A binder for this site on a phage protein had to meet greasy and polar chemistry side by side. Exposed tryptophan, leucine and phenylalanine side chains lay near acidic and basic residues and a small loop. Covering hydrophobic surface generally pays, but covering a polar group costs energy unless something replaces the water it loses.

The target sequence: MSVINVTMEELHEKLSKCIAGERLLIDQDGNRFSARIQHVGMTGVKVIPETDIKNSTHEPGDVEGTTVPYEDIWELEVKGVVYSRLFDKA

The starting design, a 78-residue helical minibinder: SPAEREREFRRLMEAIRRRMEQIKAAPGDPALFKRLKAEIMANLKGLVNLVNESGSEEWMEQVAALHREAMRVFREFQ

In silico complex, binder last:
Amino acid sequence: MSVINVTMEELHEKLSKCIAGERLLIDQDGNRFSARIQHVGMTGVKVIPETDIKNSTHEPGDVEGTTVPYEDIWELEVKGVVYSRLFDKA
Amino acid sequence: SPAEREREFRRLMEAIRRRMEQIKAAPGDPALFKRLKAEIMANLKGLVNLVNESGSEEWMEQVAALHREAMRVFREFQ
């Protein structure tokens, strides 16, 4: 498993190359969950947690996403690569 | 001073490991788990500060390994 140390700006750059619907594993302040990309913003990524998709009676496109600020992200995995902000947290 | 920094580094490393053991020892207590996780995350920030001040590659590798272990513990015992 590859781990790449990134800043918030570098994380944004990596996520900007992903398409909507791409699966992420996110560590938000020690809370780890899986989600699908809805929109990659300048200061955070809007995602639909996979539990919300499973609980919805609507199509995935109708589920309201949640923005995860890059500031809250300690670690993010996409396409088998782990991006760590550990040394950007201080 | 470098000696004070090294003592604080060891103290924080031990504090995190102790809290991980507390999580493992008391499954099924969500309030305790939440508190211990928050304390571990705060101590990890302290370790990152010490790594940045020292420039130590050895400490950087140890902190990264400890962070990965903490994330594993959180997943297993949440």
């Amino acid at each position: 498993m590859s781990v790449i140390n990134v800043t918030m700006e570098e994380l944004h750059e990596k996520l900007s190359k992903c398409i909507a619907g791409e699966r992420l594993l996110i560590d938000q302040d020690g809370n780890r969950f899986s989600a699908r990309i809805q929109h990659v913003g300048m200061t955070g990524v809007k995602v639909i947690p996979e539990t919300d998709i499973k609980n919805s009676t609507h199509e995935p496109g109708d589920v309201e996403g949640t923005t995860v600020p890059y500031e809250d992200i300690w670690e993010l995995e996409v396409k088998g690569v782990v991006y760590s902000r550990l040394f950007d947290k201080a | 001073s470098p000696a004070e920094r090294e003592r604080e580094f060891r103290r924080l490393m031990e504090a995190i490991r102790r809290r991980m053991e507390q999580i493992k020892a008391a499954p099924g207590d969500p309030a305790l788990f939440k508190r211990l996780k928050a304390e571990i995350m705060a101590n990890l920030k302290g370790l990152v500060n010490l790594v940045n001040e020292s420039g130590s590659e050895e400490w950087m590798e140890q902190v990264a390994a400890l962070h990965r272990e903490a994330m594993r513990v959180f997943r297993e015992f949440q």

Every structure and binding change described here came from computation, and none was measured in an experiment.

The binder met the target with its second and third helices. These faced the target's Trp74 on a strand, Leu86 and Phe87 in a helix, and the loop carrying Asp29 and Gly30. Each variant was made from the best design so far, the current lead, and compared with it.

## Variant 1: V48M

V48M, in the binder's second helix, weakened predicted binding. Valine had nestled against the target's Leu86, Phe87 and Ala90, whereas the methionine variant had no reliable bound arrangement. Both side chains are hydrophobic, so the trouble may have been fitting a longer, more flexible one into the same space.

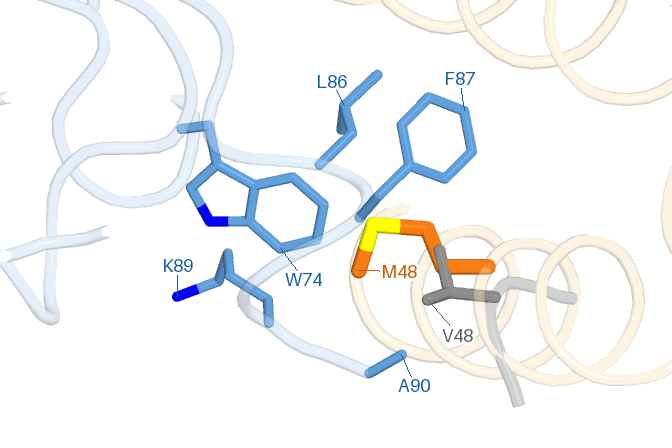
V48M near the target's Leu86, Phe87 and Ala90, with the old side chain in gray, the new one in orange and target residues in blue. Throughout, dashed lines are the polar contacts of just the one model drawn; the text goes by what most predictions agree on, which may be fewer bonds.

## Variant 2: V63N

With V63N, in the third helix, predicted binding was weaker. The binder's Val63 had rested against the target's Phe87, and with asparagine the complex could not be modelled with confidence. A polar amide was probably a poor substitute for hydrocarbon beside that ring.

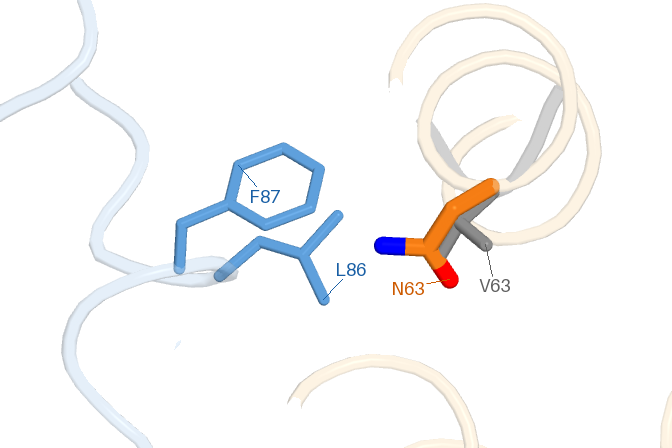
V63N near the target's Leu86 and Phe87, with the variant superimposed on the earlier design's pose.

## Variant 3: N52P

N52P left predicted binding about the same. The binder's Asn52, in the second helix, had only grazed the target's Phe87 and Ala90. Proline made no consistent contact, and the neighbouring binder residue Val51 lost its hold on Phe87. Proline often disrupts helices, but neither that tendency nor the lost packing showed in the outcome. The change was not kept.

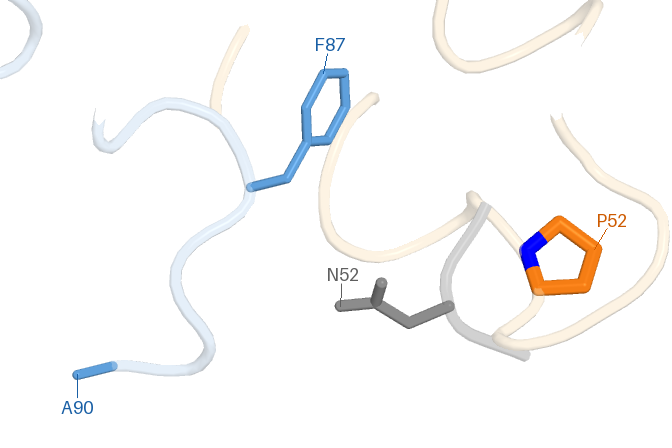
N52P beside the target's Phe87 and Ala90.

## Variant 4: L44Y

Predicted binding fell with L44Y. From the second helix, the binder's Leu44 had pressed against the target's Trp74, but the tyrosine variant's placement was uncertain. Aromatic rings can pair well with tryptophan, though here a rigid ring tipped with a hydroxyl may not have fitted where leucine did.

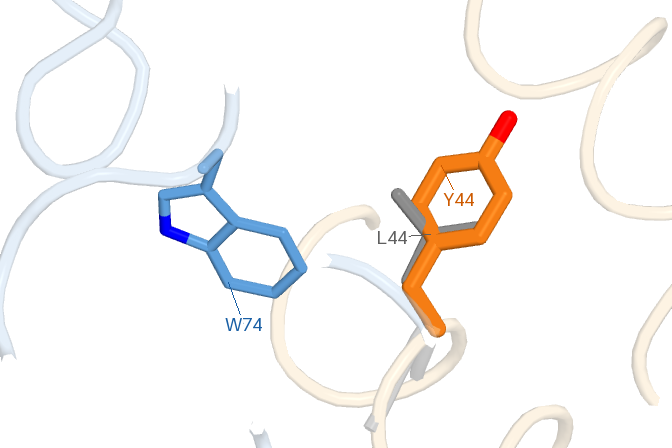
L44Y next to the target's Trp74.

## Variant 5: K45D

K45D, one step along the same helix, also gave weaker predicted binding. The binder's Lys45 had lain against the target's Trp74, and no dependable complex emerged with aspartate. Lysine has a long hydrocarbon stem that can cover part of a ring while its charge stays in water. Aspartate, short and negative, presumably could not do the same.

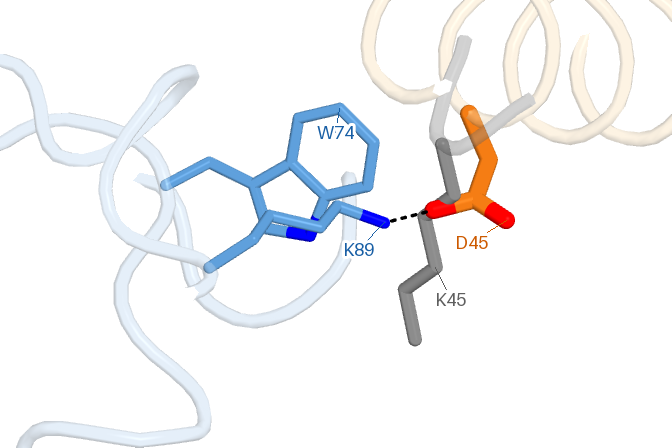
K45D with the target's Trp74 and Lys89.

## Variant 6: K45F

Putting a ring at that position, K45F, weakened predicted binding too. Lysine's contact with the target's Trp74 again gave way to an uncertain pose. Since neither a small acid nor a large hydrophobe could stand in, the position seemed to favor lysine's flexible reach, its positive charge, or both.

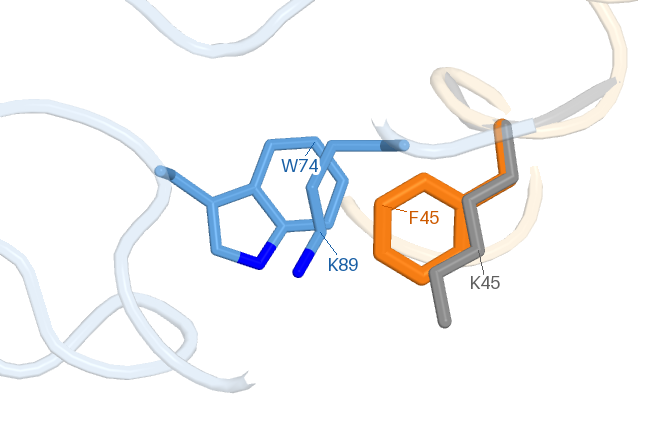
K45F near the target's Trp74 and Lys89, with the variant overlaid on the earlier design's pose.

## Variant 7: R75K

R75K made no appreciable difference to predicted binding. The binder's Arg75, in the third helix, had sat near the target's Arg32, a potentially repulsive pairing. Lysine kept the positive charge but had no lasting contact with the target. The pairing probably cost little, and the starting design remained the current lead.

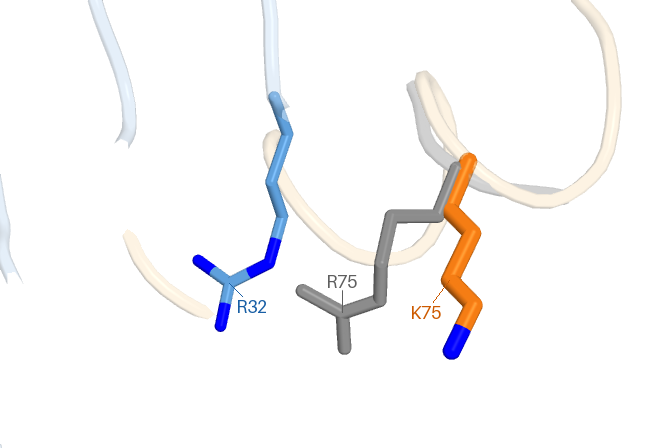
R75K and the target's Arg32.

## Variant 8: N49L

N49L strengthened predicted binding. In the binder's second helix, Asn49 had only brushed the target's Ala90, whereas leucine settled against it. Alanine's methyl side chain offers an amide nothing to hydrogen bond with, so the gain plausibly came from extending the hydrophobic contact next to the binder's Val48. Leucine also generally suits a helix better than asparagine does. This variant became the current lead.

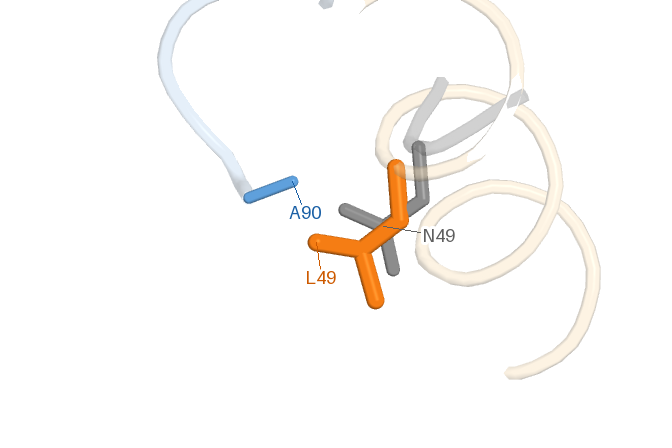
N49L beside the target's Ala90.

## Variant 9: H67N

Predicted binding was much weaker with H67N. In the current lead, the third helix's His67 had leaned on the target's Glu75 and Leu86, and with asparagine the binder had no convincing placement. Asparagine can mimic some of histidine's hydrogen bonding, but it is smaller and has no ring. That suggested the ring's packing surface mattered here.

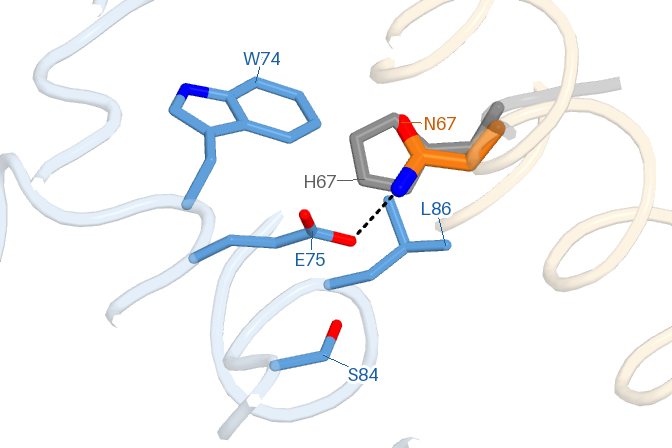
H67N among the target's Trp74, Glu75, Ser84 and Leu86.

## Variant 10: V63A

V63A reduced predicted binding strength. Where the binder's valine had made solid contact with the target's Phe87, alanine only skimmed Leu86 and Phe87. Elsewhere, the binder's Lys45 lost a contact with the target's Lys89, and its Arg75 no longer lay near the target's Arg32. Together with V63N, this suggested that position 63 needed both a nonpolar side chain and enough bulk to reach the ring.

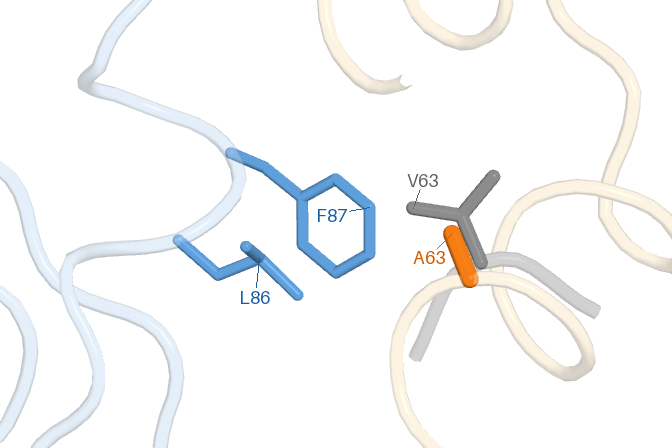
V63A near the target's Leu86 and Phe87.

## Variant 11: K37L

K37L weakened predicted binding sharply. The binder's Lys37, in the second helix, had lain against the target's Gly30 and hydrogen bonded to both its backbone and Asn31. The leucine variant yielded no trustworthy complex. Leucine's side chain cannot donate a hydrogen bond, so the change likely removed a polar anchor at this end of the site.

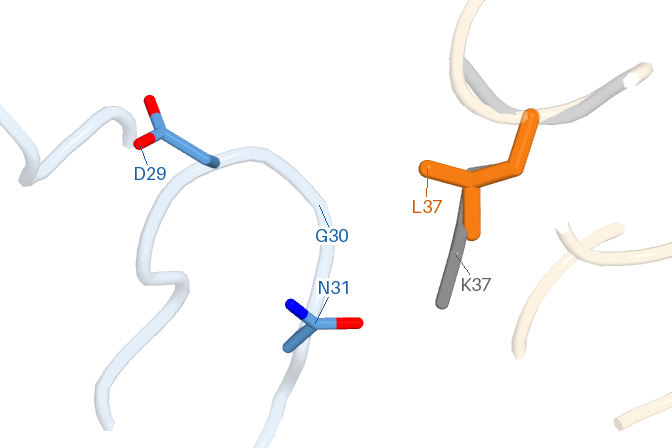
K37L by the target's Asp29, Gly30 and Asn31, with the variant placed on the earlier design's pose.

## Variant 12: M71R

A large drop in predicted binding followed M71R. The binder's Met71, in the third helix, had made only slight contact with the target's Asp27 in the current lead, yet with arginine the pose became unreliable. That faint contact did not explain so large a loss. Arginine might have been too bulky or too close to the target's Arg32, and a nearby acid was no guarantee of a useful salt bridge.

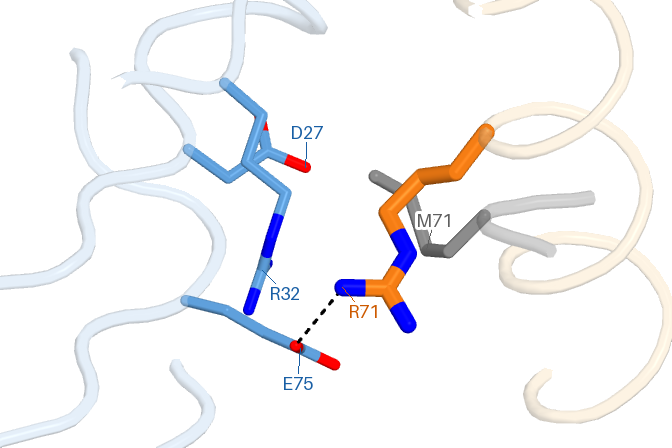
M71R with the target's Asp27, Arg32 and Glu75.

## Variant 13: M41K

With M41K, predicted binding was far weaker. From the second helix, the binder's Met41 had bridged the target's Asp29, Gly30 and Trp74, while the lysine variant could not be placed reliably. The two side chains are both long and flexible, which pointed to charge as the problem. Burying it between loop and ring may have cost more than any attraction to Asp29 could repay.

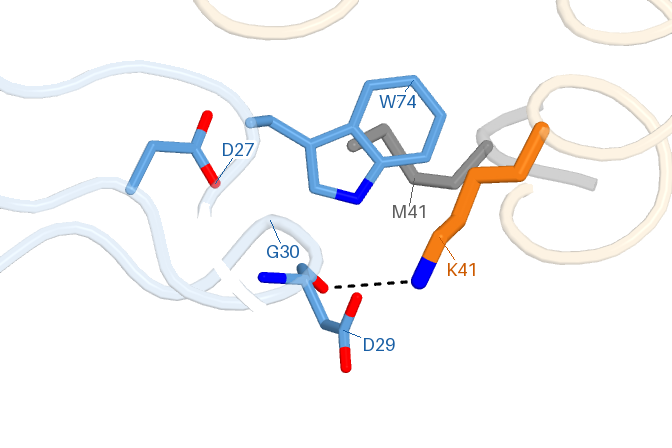
M41K among the target's Asp27, Asp29, Gly30 and Trp74.

## Variant 14: V48F

V48F cut predicted binding substantially. The binder's valine had been in contact with the target's Leu86, Phe87 and Ala90, but phenylalanine left the bound arrangement in doubt. As with methionine, extra hydrophobic bulk did not help, consistent with a space that valine already filled.

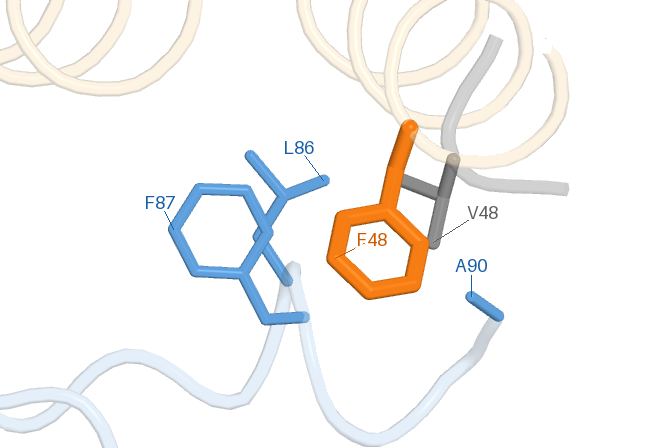
V48F near the target's Leu86, Phe87 and Ala90.

## Variant 15: H67Y

Predicted binding grew stronger with H67Y. The binder's histidine had touched the target's Glu75 and Leu86. Tyrosine kept those contacts, added packing against Trp74 and formed a hydrogen bond to Asp27. Elsewhere, the binder's Asn52 gained a hydrogen bond to the backbone of the target's Phe87, and its Arg75 was no longer close to the target's Arg32.

Tyrosine appeared to suit this mixed patch by offering a ring to the hydrophobic residues and a hydroxyl to the acid. That agreed with the loss predicted when asparagine removed the ring, although the more distant shifts may also have contributed. This variant, carrying N49L and H67Y, became the current lead.

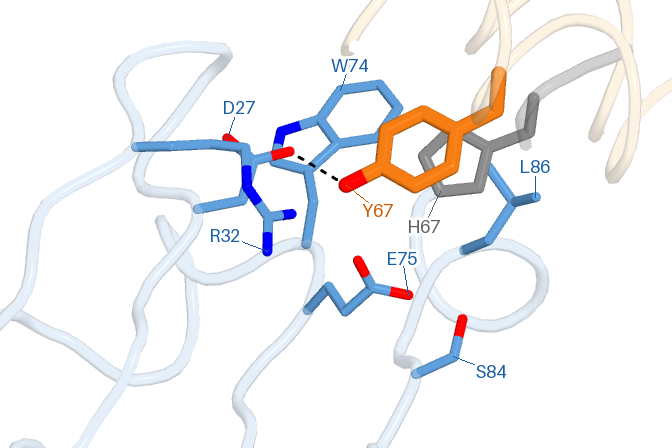
H67Y surrounded by the target's Asp27, Arg32, Trp74, Glu75, Ser84 and Leu86.

## Variant 16: M60R

M60R, in the third helix, gave stronger predicted binding. The binder's methionine had rested on the target's Phe87 and arginine did likewise, so the contacts alone did not account for the gain. Arginine can lay its stem or its flat, charged tip against an aromatic ring while staying partly in water, which may have helped. The change joined N49L and H67Y in the current lead.

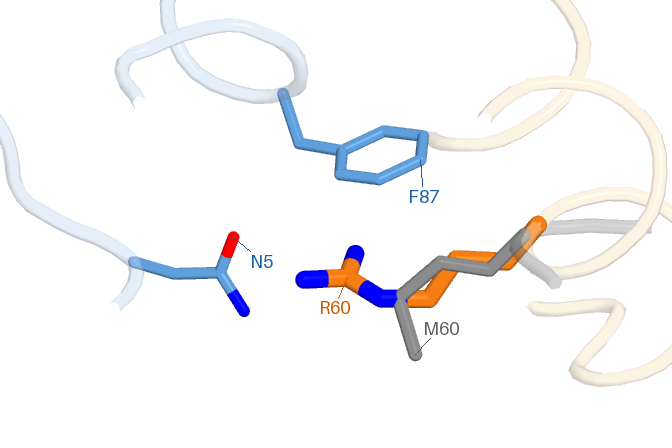
M60R with the target's Asn5 and Phe87.

## Variant 17: V48E

V48E made predicted binding much weaker. The binder's valine had sat against the target's Leu86, Phe87 and Ala90. Glutamate instead touched Trp74, Leu86 and Phe87 and hydrogen bonded to the backbone of Phe87, while the binder's Lys45 was no longer near the like charge of the target's Lys89. These apparent gains probably could not pay for putting a charge in a hydrophobic patch. All the replacements tried at position 48 were larger than valine, so fit may have mattered as well.

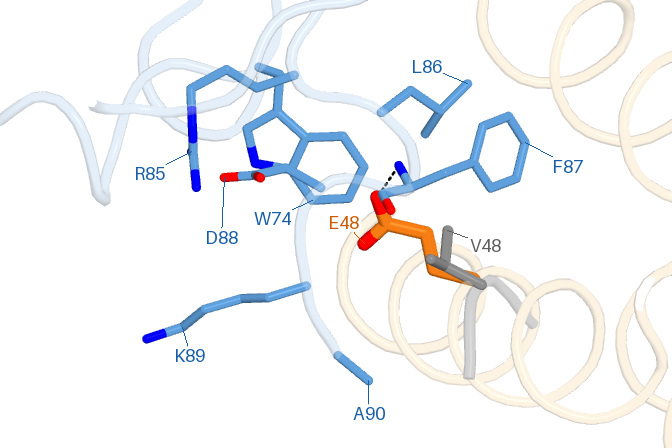
V48E amid the target's Trp74 and the stretch from Arg85 to Ala90.

## What this target wants from a binder

The best design overall was variant 16, which combined N49L, M60R and H67Y. Its predicted binding was much stronger than that of the starting design, and its interface was modelled with confidence.

The final sequence: SPAEREREFRRLMEAIRRRMEQIKAAPGDPALFKRLKAEIMANLKGLVLLVNESGSEEWREQVAALYREAMRVFREFQ

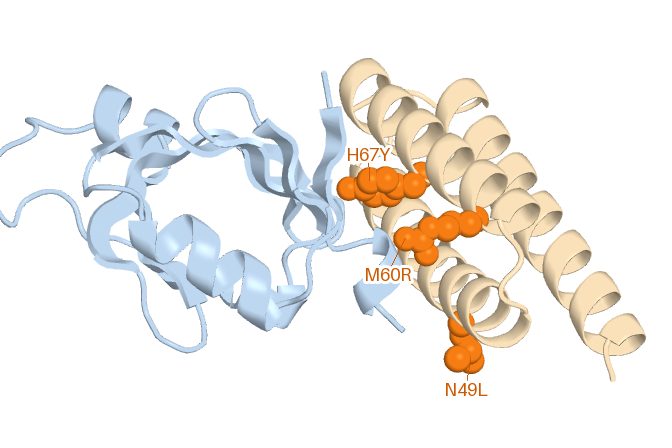
The whole final complex, with the target in pale blue, the binder in pale orange and the side chains that differ from the start as orange spheres.

The predictions favored closely fitted hydrophobic side chains around the target's Leu86, Phe87 and Ala90: valine at binder positions 48 and 63, and leucine at 49. The binder's Val51, Arg60 and Ala64 also lined Phe87, with arginine preferred to methionine at 60. Around the target's Trp74, the favored binder residues were an uncharged methionine at 41, leucine at 44 and a long, flexible lysine at 45.

Polar groups were favored where they had well-placed partners. The binder's Lys37 hydrogen bonded to the target's Gly30 and Asn31, and its Tyr67 combined ring packing with a hydrogen bond to the target's Asp27. The final model also showed a salt bridge from the binder's Arg68 to the target's Glu75, though no variant tested it. Binder positions 52 and 75 tolerated the changes tried, but position 52 was tested before its asparagine gained a hydrogen bond.

The predictions argued against enlarging binder position 48, putting aromatic rings at 44 or 45, shrinking 63 or 67, making 63 polar, and removing the hydrogen bond donor at 37. They also disfavored an acid at 45 or 48 and a positive charge at 41 or 71, even with acidic target residues close by.